The starting design is an 85-residue minibinder that lays its second and third helices against dihydroorotase from Flavobacteriaceae. The target sequence may be just one domain of that protein.

Target: MKNLILAILFLIGITQSNSQENKYLPKQKIQVGVIMKIGHPEARIYNYIDFPRSNFIIKRGGIIDYKRIPGTKVVIVGVEDKKNGTRLVRIKRADGGRFFGSHPSVIANLEKALSSGELQII

Starting design: PSLKEYISVATKAITIIIEAVKLILENPGKVSPFEVASKVMHQLEDLGDQVPDELMPIVAFADDLFEKIFDPILPYLAKLKEENQ

Backbone model:
């Protein structure tokens, strides 16, 4: 089996070569590179964006401030279409920062996050 | 913290990551790589809850390593293995 590090670098190189086919994107067309905004949860917590637990954030030296999360711009960096029709997305902050100062990316249930307002199309 | 404790925590963190990669590669098309990635994050959270604060940098490093290197490539690895069957 080839070196795992070499395989990772090769995959990174392939993804860097991909180009967008179209600068305009339909509002309902969700793919890598689409920018969205985090909204407010319907409950007291986010149910469809899988943020790390607050205790773990604190132990990593992060800051818990859920009042500052709404309005955060995010970019889709990965998409998974599950066989049951659920679409999961990996999101990063669009400014390149870490969520809570600790986590560079998180996974979200795209359709449920959109329908609940936890994610919003800009 | 002793060297034995340091090694024990590092081993547990790496094992979490290795078992997640094995699960995806051994079950092509049957497990969700992104759900496995979320499970890894929560397993590392559970490990972090159990270790003294002095050993948290090990858990944090494993979490960062997974999120930056392994997690982004898991869907492609699973898809590639599925196509070779």
């Amino acid at each position: 089996m080839k070196n795992l590090i070499l395989a990772i670098l090769f995959l990174i190189g392939i993804t860097q070569s991909n180009s967008q086919e179209n600068k305009y994107l339909p509002k309902q067309k969700i793919q890598v590179g689409v920018i969205m905004k985090i909204g407010h949860p319907e409950a007291r917590i986010y149910n469809y964006i899988d943020f790390p637990r607050s205790n773990f954030i604190i132990k990593r030296g992060g800051i818990i401030d859920y009042k500052r999360i709404p309005g955060t711009k995010v970019v889709i960096v990965g998409v998974e279409d599950k066989k049951n029709g659920t679409r999961l997305v990996r999101i990063k902050r669009a400014d390149g920062g870490r969520f809570f100062g600790s986590h560079p990316s998180v996974i979200a249930n795209l359709e449920k996050a959109l329908s609940s307002g936890e994610l919003q199309i800009i | 913290p002793s060297l034995k404790e340091y090694i024990s925590v590092a081993t547990k963190a790496i094992t979490i990551i290795i078992e997640a990669v094995k699960l995806i590669l051994e079950n092509p098309g049957k497990v969700s790589p992104f759900e496995v990635a979320s499970k890894v994050m929560h397993q590392l959270e559970d490990l972090g809850d159990q270790v003294p604060d002095e050993l948290m940098p090990i858990v944090a490093f494993a979490d960062d390593l997974f999120e930056k290197i392994f997690d982004p490539i898991l869907p492609y690895l699973a898809k590639l293995k599925e196509e070779n069957q």

Every structure and binding outcome here is predicted by computation, and none is measured.

At one end of the interface, binder Phe34 rests on target strands that include Leu88 and Ile107. Further along, binder Glu45 meets target Pro52, Arg53 and Phe56, while the binder's aspartates pair with target Arg53, Lys59, Arg60, Arg90 and Arg98. Each trial makes a substitution in the parent sequence, meaning the best binder so far, and only improvements are carried forward.

What would you expect from glycine in place of Asp46?

Prediction: Expect roughly unchanged binding. Asp46, on the second helix, forms a salt bridge with target Arg53, which glycine hardly reaches. A new bridge between binder Lys81 and target Glu80 may compensate, or the original may contribute little.

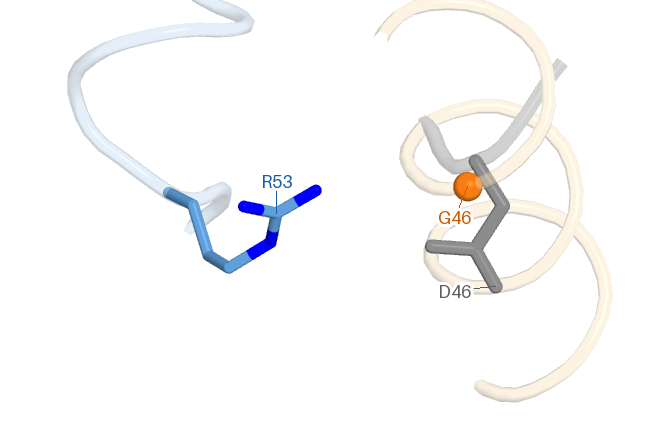
Glycine in place of Asp46 near target Arg53, with the old side chain gray, the new residue orange and target residues blue. Only one of the repeated predictions is pictured each time, with dashes for its possible hydrogen bonds; the discussion ignores those that don't recur across predictions.

Is there any binding penalty from tyrosine in place of Asp64?

Prediction: Yes, a penalty is expected. From the third helix, Asp64 forms salt bridges with target Arg60 and Arg98. Tyrosine only grazes Arg98, and its neutral ring is probably a poor replacement for a carboxylate between positive charges.

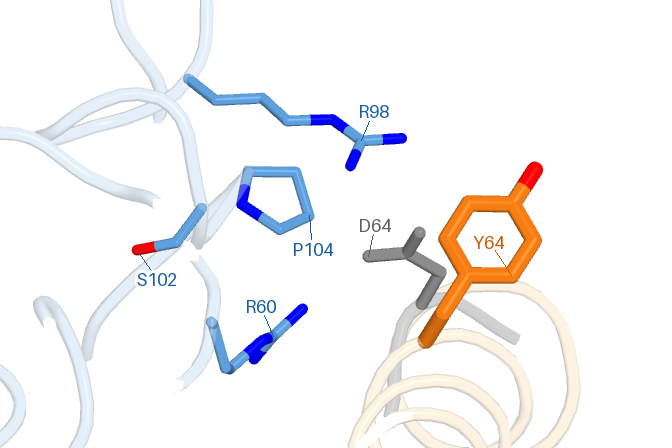
Tyrosine in place of Asp64, with target Arg60, Arg98, Ser102 and Pro104.

Will glutamate in place of Asp71 let the binder engage the target more strongly?

Prediction: No, about as strongly in the model. The longer side chain, on the third helix, still lies against target Arg90 but gives up the salt bridge, which suggests that this pairing is dispensable.

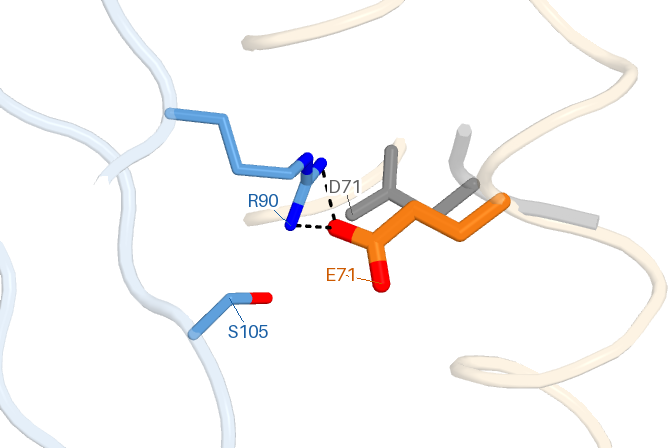
Glutamate in place of Asp71, with target Arg90 and Ser105.

Should methionine in place of Asp64 be considered a downgrade from the parent sequence?

Prediction: Yes, a computed downgrade. The bridges to target Arg60 and Arg98 give way to a faint contact with Arg60. The binder also shifts, and its Asp63 loses a hydrogen bond to target His103. Since a flexible neutral side chain and an aromatic one both fall short, the missing charge is the likely cause.

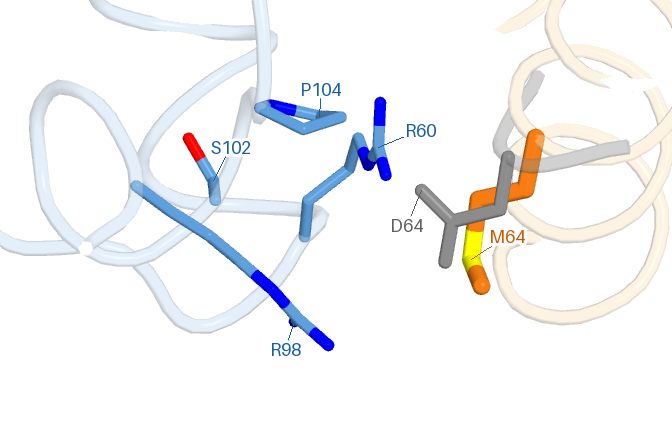
Methionine in place of Asp64, with target Arg60, Arg98, Ser102 and Pro104.

Does aspartate in place of Glu45 make this a weaker binder?

Prediction: Yes, it is modelled as weaker. This second-helix position keeps its salt bridge to target Arg53 and still touches Phe56, but loses contact with Pro52 and the hydrogen bond to Arg53's backbone. The pose moves, costing binder Val51, Val59 and Asp63 their respective contacts with target Lys59, Phe56 and His103. Keeping the charge apparently cannot make up for being one carbon shorter.

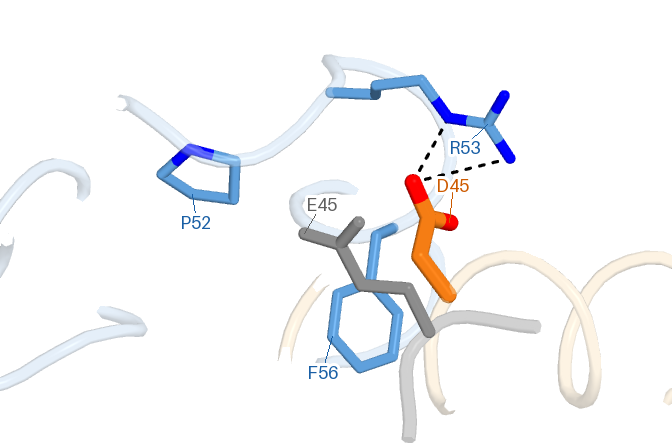
Aspartate in place of Glu45, with target Pro52, Arg53 and Phe56.

How does tryptophan in place of Glu45 alter the way the binder recognises the target?

Prediction: Modelled recognition worsens sharply. The binder can no longer be placed reliably, so no new contacts can be read. Plausibly the bulky indole cannot fit where glutamate nestles among target Pro52, Arg53 and Phe56.

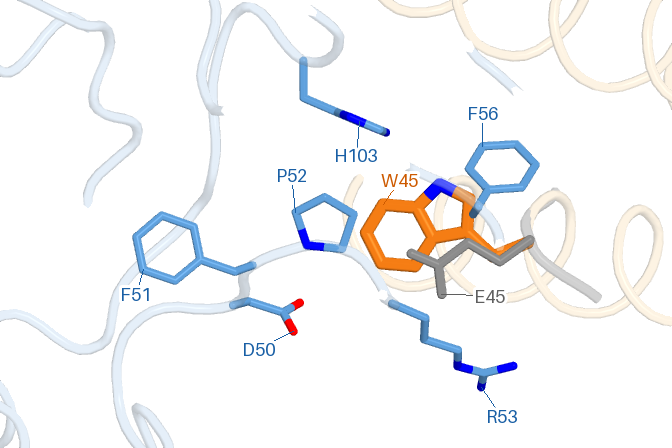
Tryptophan in place of Glu45, with target residues including Pro52, Arg53 and Phe56.

What would you expect if the binder carried tyrosine in place of Ala37?

Prediction: Expect stronger binding, probably. Ala37, on the second helix, has no lasting contact with the target. Tyrosine lies against target Ile107 and hydrogen bonds to both the side chain and backbone of Ser105. A ring tipped with a hydroxyl seems well suited to this partly greasy, partly polar patch, even though the pose shifts and binder Asp49 loses its hydrogen bond to target Asn55. Tyr37 joins the parent sequence.

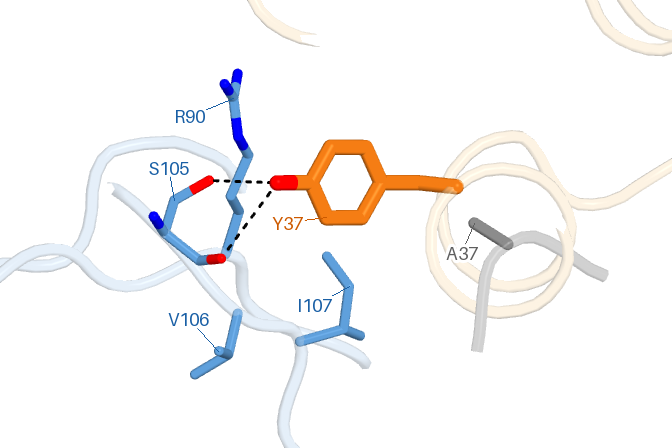
Tyrosine in place of Ala37, with target Arg90, Ser105, Val106 and Ile107.

Any binding penalty from asparagine in place of Asp49?

Prediction: None is expected, and no bonus either. Near the end of the second helix, the neutral amide gives up a salt bridge to target Arg53 and merely brushes Asn55, Phe56 and Lys59. That bridge appears to add little.

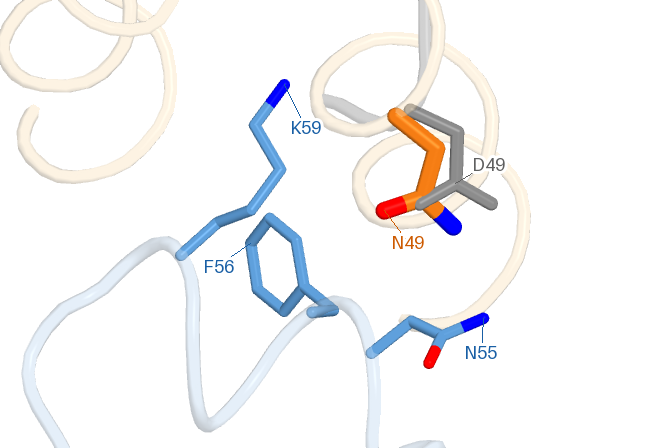
Asparagine in place of Asp49, with target Asn55, Phe56 and Lys59 and the old binder overlaid on the new pose.

Will methionine in place of Ser38 let the binder hold the target more strongly?

Prediction: Yes, more strongly in the model. Ser38, on the second helix, hydrogen bonds to target Asp50, whereas methionine stretches across Asp50 and Ile107. Covering more of the hydrophobic patch that binder Tyr37 touches may be worth more than the lost bond.

Other changes could contribute. The backbone of binder Glu45 gains a hydrogen bond to target Arg53, binder Asp49 regains its bond to target Asn55, and binder Met56 meets target Arg60. Meanwhile binder Ser32 parts from target Lys82, and binder Met41 from target Asp50 and His103. Met38 is carried forward.

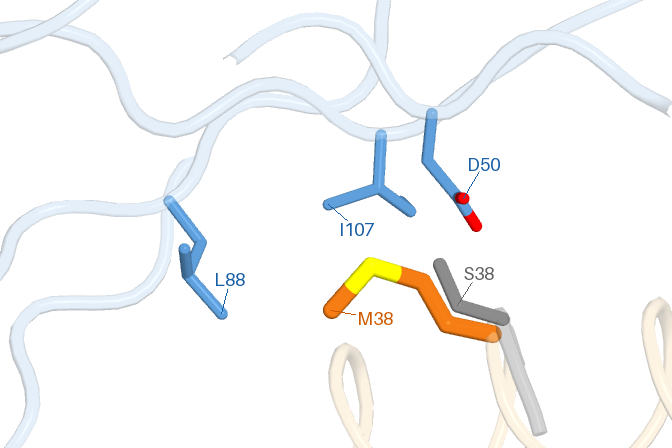
Methionine in place of Ser38, with target Asp50, Leu88 and Ile107.

On this new parent sequence, is asparagine in place of Asp49 a downgrade?

Prediction: No, essentially a lateral move in the model. Asparagine loses the bridge to target Arg53 and the hydrogen bond to Asn55, leaving only glancing contacts. The backbone of binder Glu45 also releases target Arg53. None of these links seems decisive.

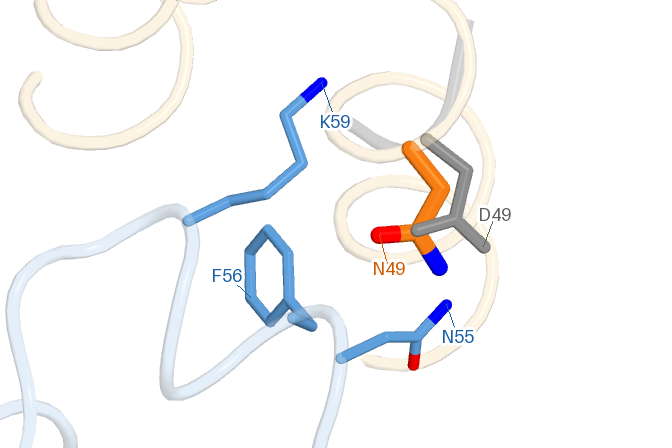
Asparagine in place of Asp49, with target Asn55, Phe56 and Lys59 and the old binder superimposed on the new pose.

Might histidine in place of Ser32 make the binder weaker?

Prediction: Yes, a weaker binder is expected. Ser32, in the loop before the second helix, hydrogen bonds to target Glu80. Histidine leans against Glu80 and Lys82 without forming that bond, suggesting that a small, well-placed hydroxyl matters more here than added surface.

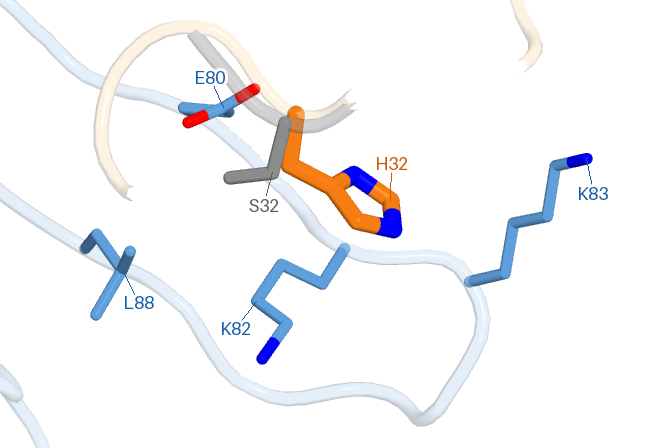
Histidine in place of Ser32, with target Glu80, Lys82, Lys83 and Leu88.

How does tryptophan in place of Asp49 affect recognition of the target?

Prediction: Computed recognition is about unchanged. Tryptophan trades the bridge to target Arg53 and the hydrogen bond to Asn55 for packing against Asn55 and a bond from its own backbone to target Lys59. Binder Glu45 loses some contact with target Arg53, and binder Ala60 leaves target Arg60. Position 49 seems tolerant of both added bulk and lost charge.

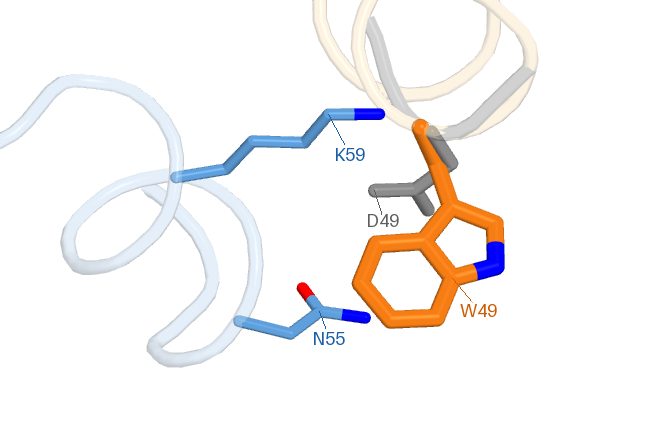
Tryptophan in place of Asp49, with target Asn55 and Lys59 and the old binder overlaid on the new pose.

What would you expect from a trial of arginine in place of Glu45?

Prediction: Expect weaker binding, most likely. Arginine still touches target Arg53 and Phe56, but loses the contact with Pro52 and the hydrogen bonds to Arg53. It also puts a positive charge beside Arg53, probably turning attraction into repulsion.

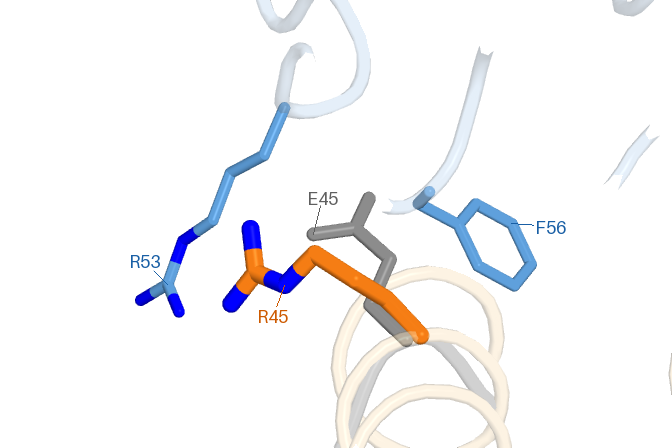
Arginine in place of Glu45, with target Arg53 and Phe56 and the old binder superimposed on the new pose.

Does glutamine in place of Glu45 carry a binding penalty?

Prediction: None; it is a predicted bonus. Glutamine preserves the fit against target Pro52, Arg53 and Phe56 and the hydrogen bond to Arg53's backbone. The salt bridge and the bond from its own backbone disappear, as does the bond between binder Asp49 and target Asn55.

Taken with aspartate, tryptophan and arginine, this suggests that length and hydrogen bonding matter more here than negative charge. The contacts do not explain why glutamine surpasses glutamate. Gln45 enters the parent sequence.

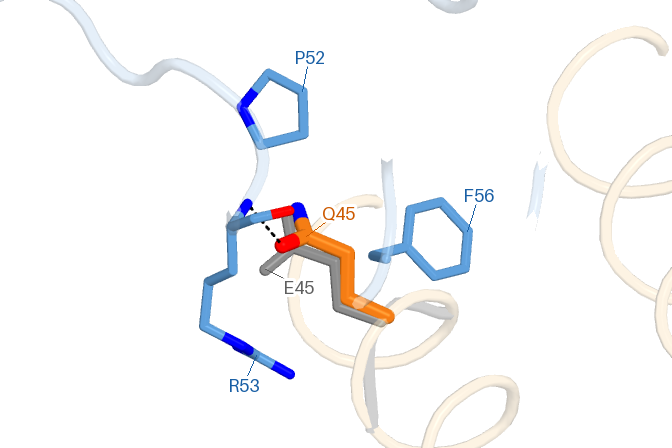
Glutamine in place of Glu45, with target Pro52, Arg53 and Phe56 and the old binder overlaid on the new pose.

Will glutamate in place of the binder's Asp53 engage the target more strongly?

Prediction: No, about the same strength is expected. At the start of the third helix, aspartate forms a salt bridge with target Lys59, while glutamate scarcely meets it. This bridge too appears expendable.

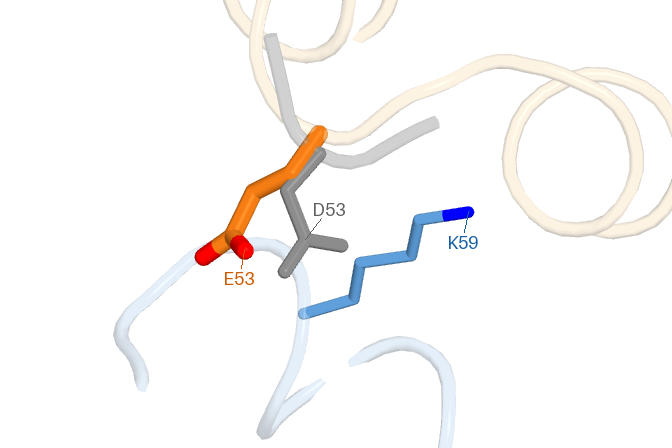
Glutamate in place of Asp53, with target Lys59.

Should asparagine in place of Gly29 count as a downgrade?

Prediction: No, it is modelled as a sideways step. This loop position only skims target Lys83 with either residue, so the added amide finds no firm partner on the target.

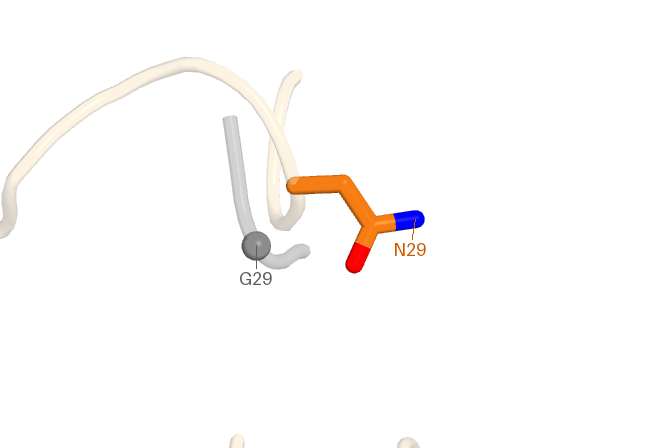
Asparagine in place of Gly29, with no target residue near enough to draw.

Is the binder weaker with alanine in place of Leu65?

Prediction: Not weaker, just about equivalent in the model. Neither side chain makes a consistent target contact from this third-helix position, which probably explains why trimming it has so little effect.

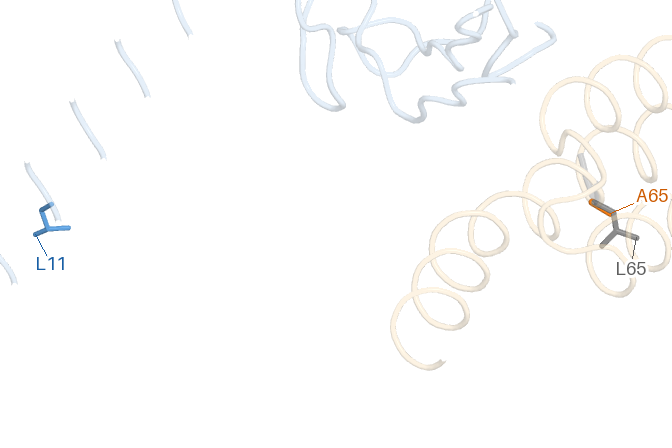
Alanine in place of Leu65, with target Leu11.

How does glutamine in place of the binder's Asp53 alter recognition?

Prediction: Expected recognition stays much the same. Glutamine lies along target Lys59 and hydrogen bonds to its backbone, which may be an even exchange for aspartate's salt bridge to that lysine.

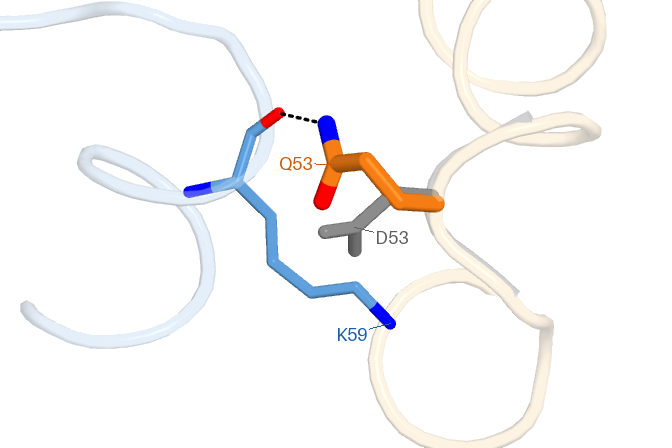
Glutamine in place of Asp53, with target Lys59.

Which design comes out best overall?

It carries tyrosine in place of Ala37, methionine in place of Ser38 and glutamine in place of Glu45. It is predicted to bind far better than the starting design, and its interface is modelled with confidence.

Final design: PSLKEYISVATKAITIIIEAVKLILENPGKVSPFEVYMKVMHQLQDLGDQVPDELMPIVAFADDLFEKIFDPILPYLAKLKEENQ

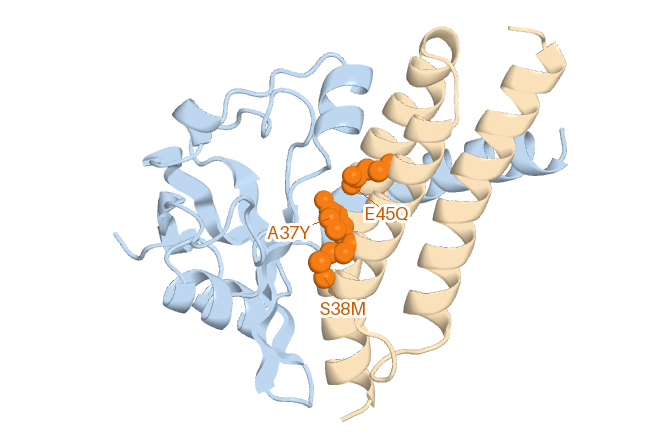
The whole final complex, with the target pale blue, the binder pale orange and the side chains that differ from the start as orange spheres.

What does this target want from a binder?

The predictions favor a second helix that covers target Ile107, with a hydroxyl-bearing ring at binder position 37 to reach target Ser105 and a flexible hydrophobic side chain at 38. At position 45 they favor glutamine, which fits against target Pro52 and Phe56 while bonding to Arg53's backbone. They also favor keeping a small hydrogen-bond donor at 32 for target Glu80, and an acid at 64 for target Arg60 and Arg98. Binder Phe34, Met56 and Asp63 make broad contacts too, though no trial tests them.

Binder positions 46, 49, 53 and 71 each tolerate losing a salt bridge, but these losses are not tested in combination. The changes to avoid, by these predictions, are a shorter, much bulkier or positive side chain at 45, a large neutral one at 64, and bulk that costs position 32 its hydrogen bond.